Engineer: The target is a TusA family sulfurtransferase from a Chlorobiaceae bacterium, and the binder is a 79-residue miniprotein.

Target sequence: MKKQLQYTVNRIDLRGVTCPVNAVRVKQAVVALGDDELVEVILDAGESLIQAVRSINDAGFRIISSEQLDNAVAIIVGKARKIEGVG

Starting binder: SEALERLRDLVVNFRILARAASIEGLKYARSDREEVEELMRDARRLGFSREEIVRAFERVLEEDFPEEVKRFFRSILHQ

Modelled complex:
């Protein structure tokens, strides 16, 4: 199985940015990524986070991990990744 | 393997919902319920049994979350 190297290339703080602008900005940042690149996005918790997560998943992107930052959530997002050589 | 990686993605999504509820309280309980149910449907489409899905999501709730949040999400998993 060939391992893919992924790394975070940017950090975008979207606290204070409401729906739907926050979801649009996350999608734009992820579209700009190379296949092995990730972006860290900080979002306010609540309905806007739930909707942003749904929008990211609907776009076919992957949320790799998350971490709580006080009253916000930081998510790591990347493009869908092909799994080559996996048997 | 691919199904397992996809299930791990769904588990990450579930953790985000639990974390958000820990921060905001259960203000968005209806939206949380709907999203968890969709995650479970997605996992079933991958071929996992309900028991496997509940076990995977329950493991998230072993992390440090408020008791009221744990009870709420468990109620959805075991409805």
């Amino acid at each position: 199985m060939k391992k893919q190297l992924q790394y975070t290339v940017n950090r975008i703080d979207l606290r204070g940015v409401t729906c739907p602008v926050n979801a649009v900005r996350v999608k734009q940042a992820v579209v700009a990524l190379g296949d092995d690149e990730l972006v860290e996005v900080i979002l306010d918790a609540g309905e806007s986070l739930i909707q942003a997560v749904r929008s990211i998943n609907d776009a076919g992107f992957r949320i790799i991990s998350s971490e709580q930052l006080d009253n916000a959530v930081a998510i790591i997002v990347g493009k869908a990744r092909k799994i080559e050589g996996v048997g | 393997s691919e199904a397992l990686e996809r299930l791990r993605d769904l588990v990450v999504n579930f953790r985000i919902l639990a974390r958000a509820a820990s921060i905001e309280g259960l203000k968005y309980a209806r939206s949380d319920r709907e999203e968890v149910e969709e995650l479970m449907r997605d996992a079933r489409r991958l071929g996992f049994s309900r028991e496997e899905i509940v076990r995977a999501f329950e493991r998230v709730l072993e992390e440090d979350f408020p008791e009221e949040v744990k009870r709420f999400f468990r109620s959805i998993l075991h409805q």

What does the site look like?

Analyst: A target helix bearing I50, V53 and R54 lies beside a strand running from R62 to Q68, with loops nearby. The binder meets them with its first two helices. Every structure and outcome here is a computed prediction, with nothing measured. Each step makes replacements in the best design so far and is compared with it.

Engineer: Binder L17, in helix 1, rests against target I50. Tell me what L17→K does to affinity.

Analyst: It lowers predicted affinity sharply, and no reliable pose emerges. A charged lysine probably suits this hydrophobic contact poorly. Leucine stays.

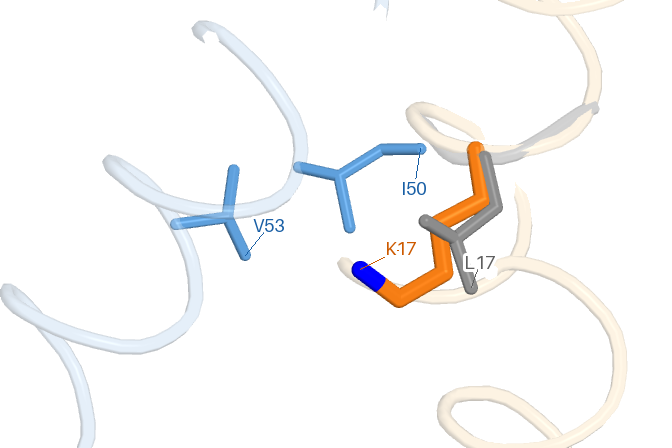
L17→K overlaid on the earlier pose near target I50 and V53, with the old side chain gray, the new one orange and target residues blue. Dashes in these pictures mark polar contacts in a single prediction; the discussion ignores those that don't recur across predictions.

Engineer: Binder S31, in helix 2, hydrogen-bonds to target E47 and touches I50. Does S31→E cost us anything?

Analyst: No, it gains predicted binding and becomes the best design so far. The glutamate keeps the I50 contact but loses the hydrogen bond, so the contacts don't explain the gain.

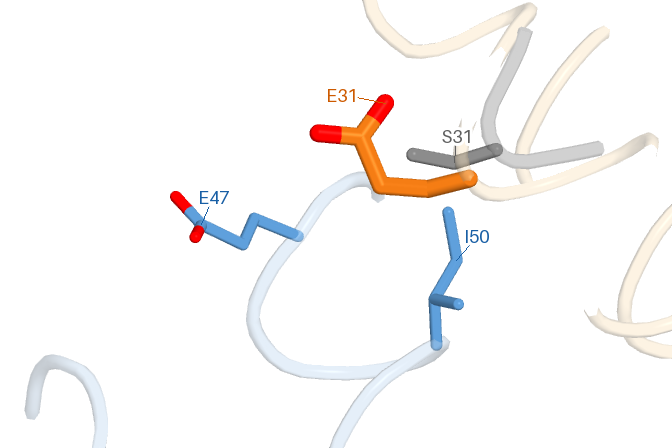
S31→E with target E47 and I50.

Engineer: In helix 1, E2 grazes target I83, and L17 still meets I50. Would E2→K + L17→I strengthen the grip?

Analyst: No, the modelled grip is far weaker, with no dependable pose. Isoleucine branches close to the backbone and may fit badly here, but the charge reversal could also be responsible.

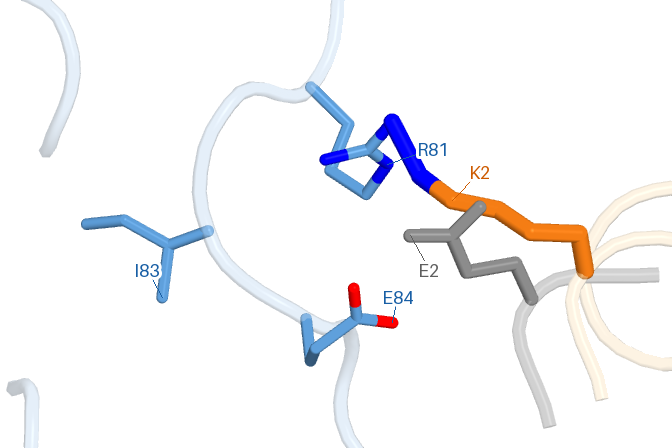
E2→K with target R81, I83 and E84.

Engineer: Binder A20, in helix 1, lightly touches target A45, G46 and L49. Does A20→L strengthen binding?

Analyst: No, predicted binding gets much weaker, and the binder finds no convincing placement. Leucine's forked, nonpolar end may fit poorly against the backbone at the start of the target helix.

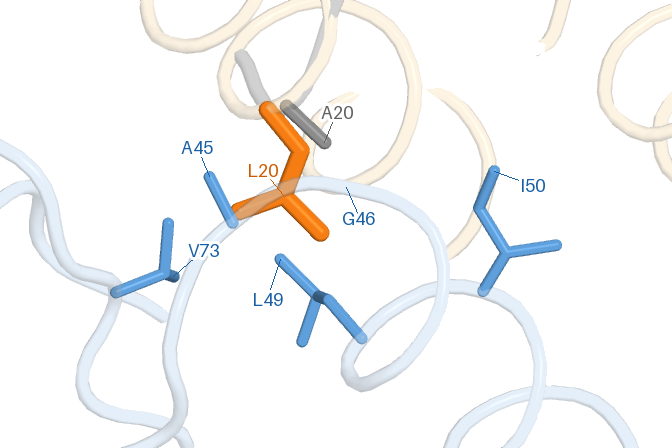
A20→L overlaid on the earlier pose near target A45, G46, L49 and I50.

Engineer: Take that alanine again, along with binder E31, which lies against target I50. What does A20→L + E31→F do to affinity?

Analyst: Predicted affinity falls steeply, again without a trustworthy pose. A20→L does that alone, so we learn only that the phenylalanine doesn't rescue it.

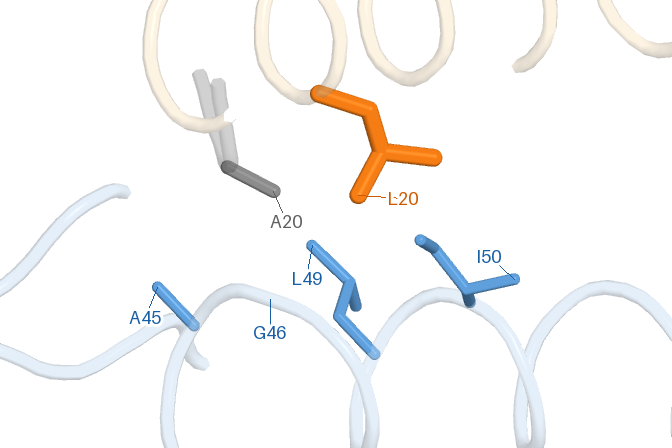
A20→L with target A45, G46, L49 and I50.

Engineer: R6 in helix 1 has no lasting target contact, and L39 in helix 2 just reaches target N57. Does R6→I + L39→T cost us anything?

Analyst: Yes, much of the predicted binding is lost. Binder I6 meets target R81 and binder I16 picks up V53, while T39 has no steady partner. That hardly explains the loss. Threonine might destabilize helix 2, but neither replacement is isolated.

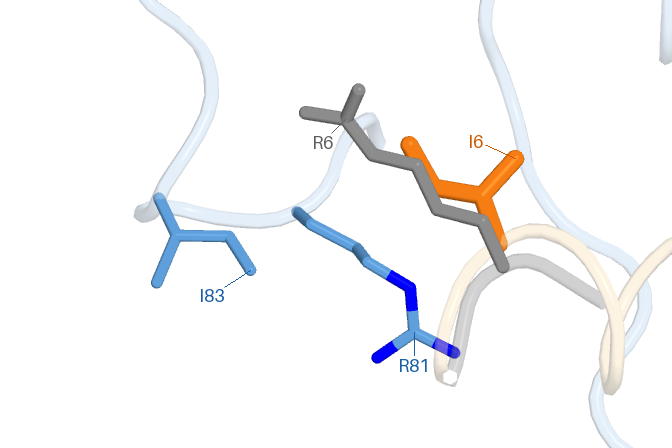
R6→I with target R81 and I83.

Engineer: In helix 1, D9 forms a salt bridge with target R62, and E24 sits against A45 and G46. Would D9→Y + E24→L tighten the grip?

Analyst: No, the computed grip weakens greatly, leaving no reliable pose. The pair removes two negative charges, and this step can't tell their effects apart.

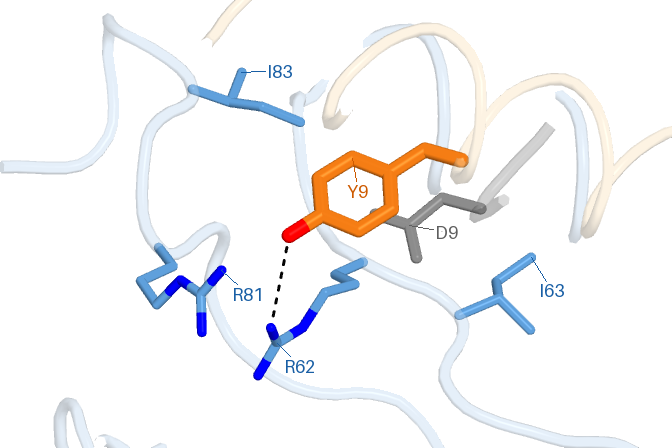
D9→Y with target R62, I63, R81 and I83.

Engineer: Now pair that glutamate on the target's A45–G46 loop with binder E2, at the fringe of target I83. Does E2→L + E24→L strengthen binding?

Analyst: No, it is predicted to be far weaker. L24 keeps the loop contacts and L2 has no steady ones. Binder I16 gains target V53, while binder E31 loses I50. Both steps containing E24→L fare badly, which suggests this edge prefers a polar residue, though the replacement never appears alone.

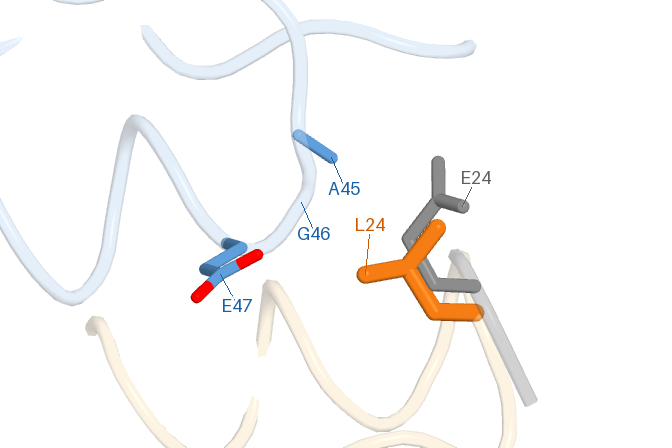
E24→L with target A45, G46 and E47.

Engineer: I16 in helix 1 nestles among target L49, I63 and S66, and D32 in helix 2 brushes I50. Tell me what I16→Y + D32→F does to affinity.

Analyst: It lowers predicted affinity heavily, and no credible pose remains. Tyrosine may be too large for the groove between the target's helix and strand, though the phenylalanine could contribute.

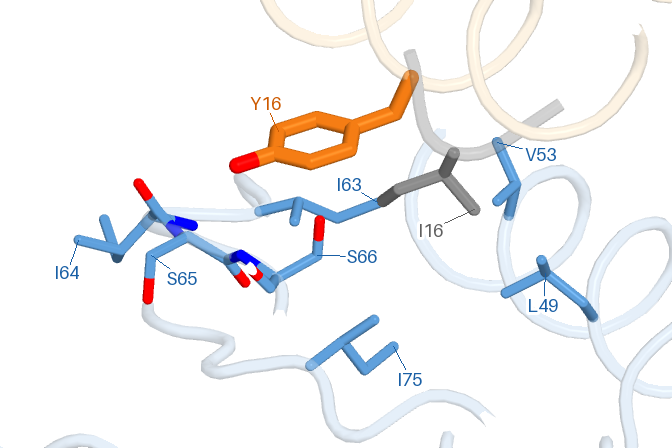
I16→Y with target L49, V53, I63, S66 and I75.

Engineer: Binder D9 pairs with target R62, and R19, also in helix 1, skims Q68. Does D9→L + R19→E cost us anything?

Analyst: Yes, modelled binding drops a long way, with no settled pose. Acidic E19 near target E67 could be unfavorable, but its effect can't be separated from that of leucine at 9.

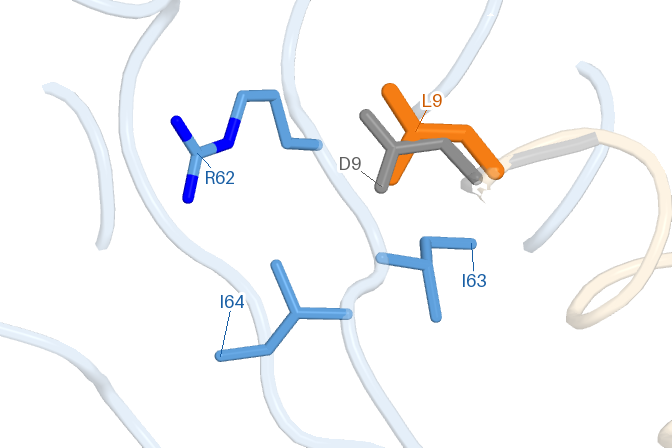
D9→L with target R62, I63 and I64.

Engineer: R19 still has only that light touch on Q68, and Y28, in the binder's loop, covers target G46 and E47. Would R19→Q + Y28→H strengthen the grip?

Analyst: Yes, it strengthens predicted binding, and both replacements carry forward. Q19 hydrogen-bonds to target S66 and lies against Q68 and V73, while H28 keeps E47. Binder I16 and I23 gain target V53 and A72, respectively, although binder N13, E31 and F35's predecessor-free neighbors

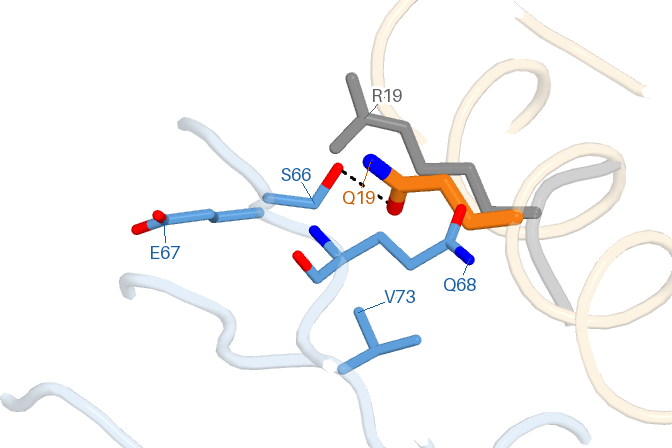
R19→Q with target S66, E67, Q68 and V73.

Engineer: Binder S22, in helix 1, only just meets target Q68. Does S22→R strengthen binding?

Analyst: No, predicted binding stays about the same, so serine remains. R22 hydrogen-bonds to Q68, but binder Q19 shifts from Q68 to E67. The new bond may simply replace an existing contact.

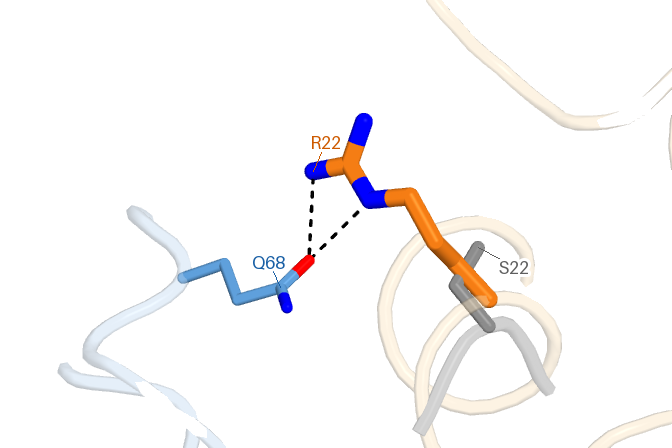
S22→R with target Q68.

Engineer: Binder A20 still lightly touches target A45, G46 and L49, and E35 in helix 2 has a salt bridge to R54. What does A20→E + E35→F do to affinity?

Analyst: It raises predicted affinity, making this the best design so far. E20 fits against target A45, G46, L49 and I50 and hydrogen-bonds to the G46 backbone. F35 covers I50, V53 and R54, while binder E38 forms a salt bridge to R54. Unlike leucine, glutamate offers that backbone a polar tip, and the ring plausibly shields a hydrophobic patch. Neither gets sole credit.

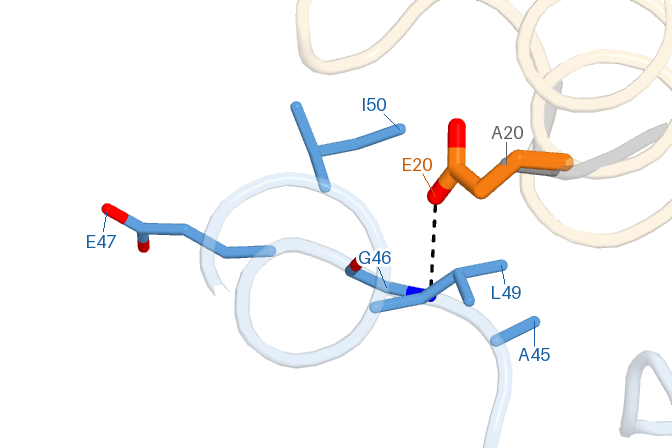
A20→E with target A45, G46, L49 and I50.

Engineer: In helix 1, D9 retains its bridge to target R62, and N13 hydrogen-bonds to N57. Does D9→Y + N13→T cost us anything?

Analyst: No cost is predicted, but no gain either, so neither is kept. Y9 lies against target R62 and I64, T13 preserves the N57 bond, and binder H28 trades G46 for I50. The salt bridge seems dispensable in this design, which adds suspicion to E24→L in the earlier pair.

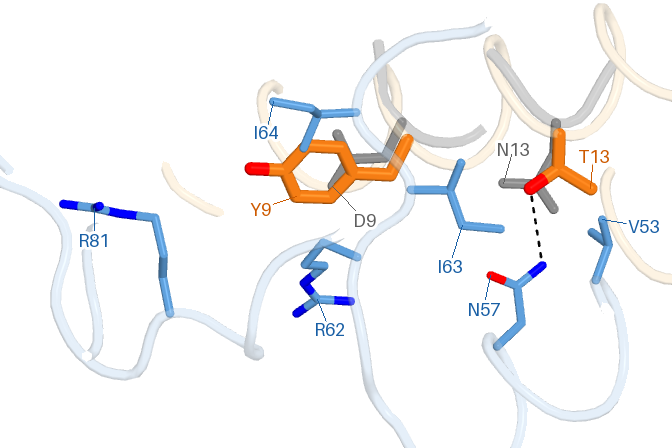
D9→Y + N13→T with target N57, R62 and I64.

Engineer: Binder E20 holds the target's G46 backbone and contacts A45, L49 and I50. Would E20→Q strengthen the grip?

Analyst: No, modelled binding stays roughly where it was, and glutamate stays. Q20 still meets G46, L49 and I50, without A45 or the hydrogen bond, and binder E2 gains target I83. A slender, polar-tipped side chain apparently matters more than the charge or that bond.

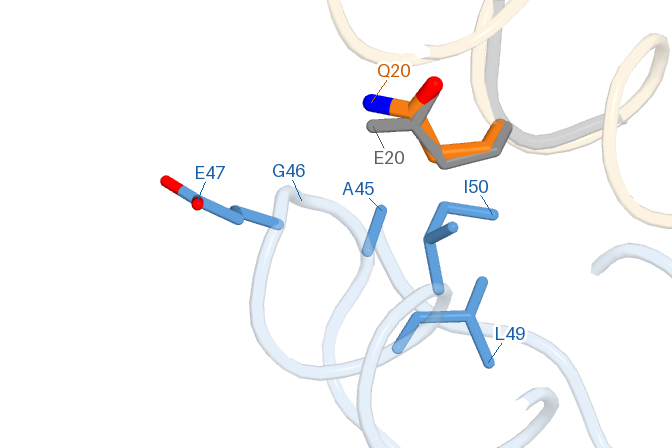
E20→Q with target A45, G46, L49 and I50.

Engineer: Binder L17 is still against target I50. Does L17→A strengthen binding?

Analyst: No, it is predicted to stay about the same, and leucine is retained. Alanine scarcely reaches I50, and binder E31 gains target E47. With binder E20 and F35 now covering I50, leucine may be redundant. Lysine's earlier loss probably reflects what it adds more than what it removes.

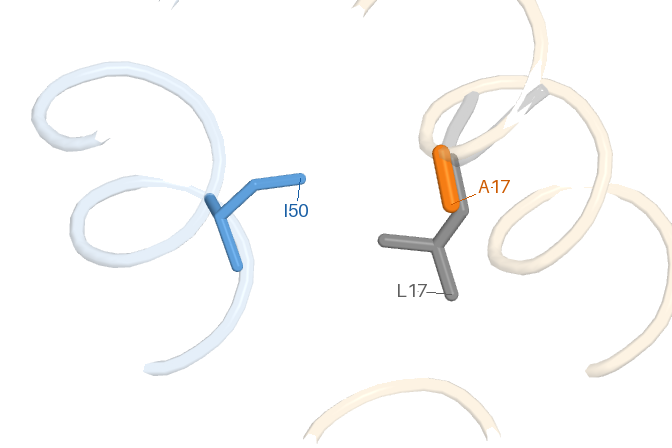
L17→A with target I50.

Engineer: I23, in helix 1, sits among target A45, Q68, N71 and A72. Tell me what I23→F does to affinity.

Analyst: It lowers predicted affinity markedly. F23 keeps those contacts except A72, but binder E20 and E24 lose target A45, and binder H28 loses G46. The larger ring probably nudges this end of the helix away.

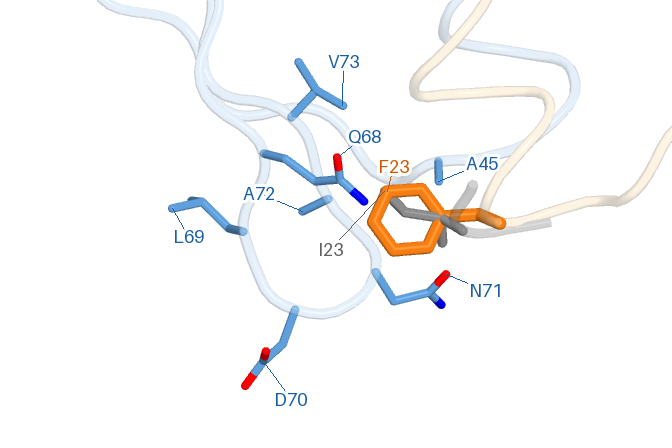
I23→F with target A45, Q68, N71 and A72.

Engineer: Which design comes out best overall?

Analyst: The one carrying R19→Q + A20→E + Y28→H + S31→E + E35→F. It is predicted to bind far better than the start, with a confidently modelled interface.

Final binder: SEALERLRDLVVNFRILAQEASIEGLKHAREDREFVEELMRDARRLGFSREEIVRAFERVLEEDFPEEVKRFFRSILHQ

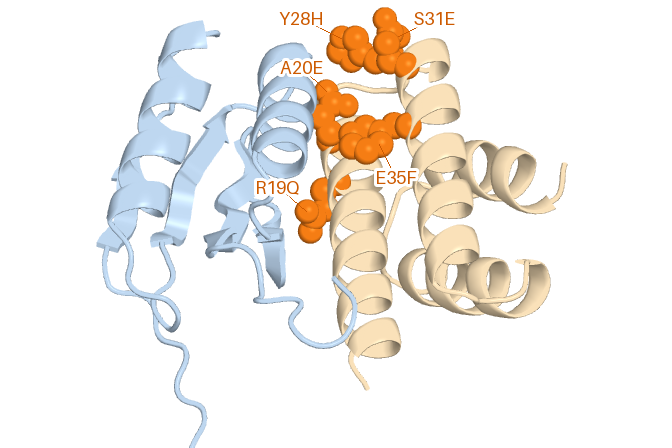
The final complex, with the target pale blue, the binder pale orange and side chains that differ from the start as orange spheres.

Engineer: So what does this target want from a binder?

Analyst: The predictions favor aliphatic residues along helix 1: binder V12 on the target strand, I16 in the groove lined by L49, V53 and I63, and I23 between A45 and N71. Around them they favor polar side chains, with glutamine at binder 19 for target S66, glutamate or glutamine at 20 by G46, and a hydrogen-bonding residue at 13 for N57. On helix 2, the favored design lays F35 over target I50 and V53 and pairs E38 with R54. It also has H28 and E31, though why they might help is less clear.

Binder positions 9, 17 and 22 show some latitude. The predictions argue against lysine at 17, leucine at 20 and phenylalanine at 23. Tyrosine at 16 and leucine at 24 also look risky, though that evidence comes only from paired replacements.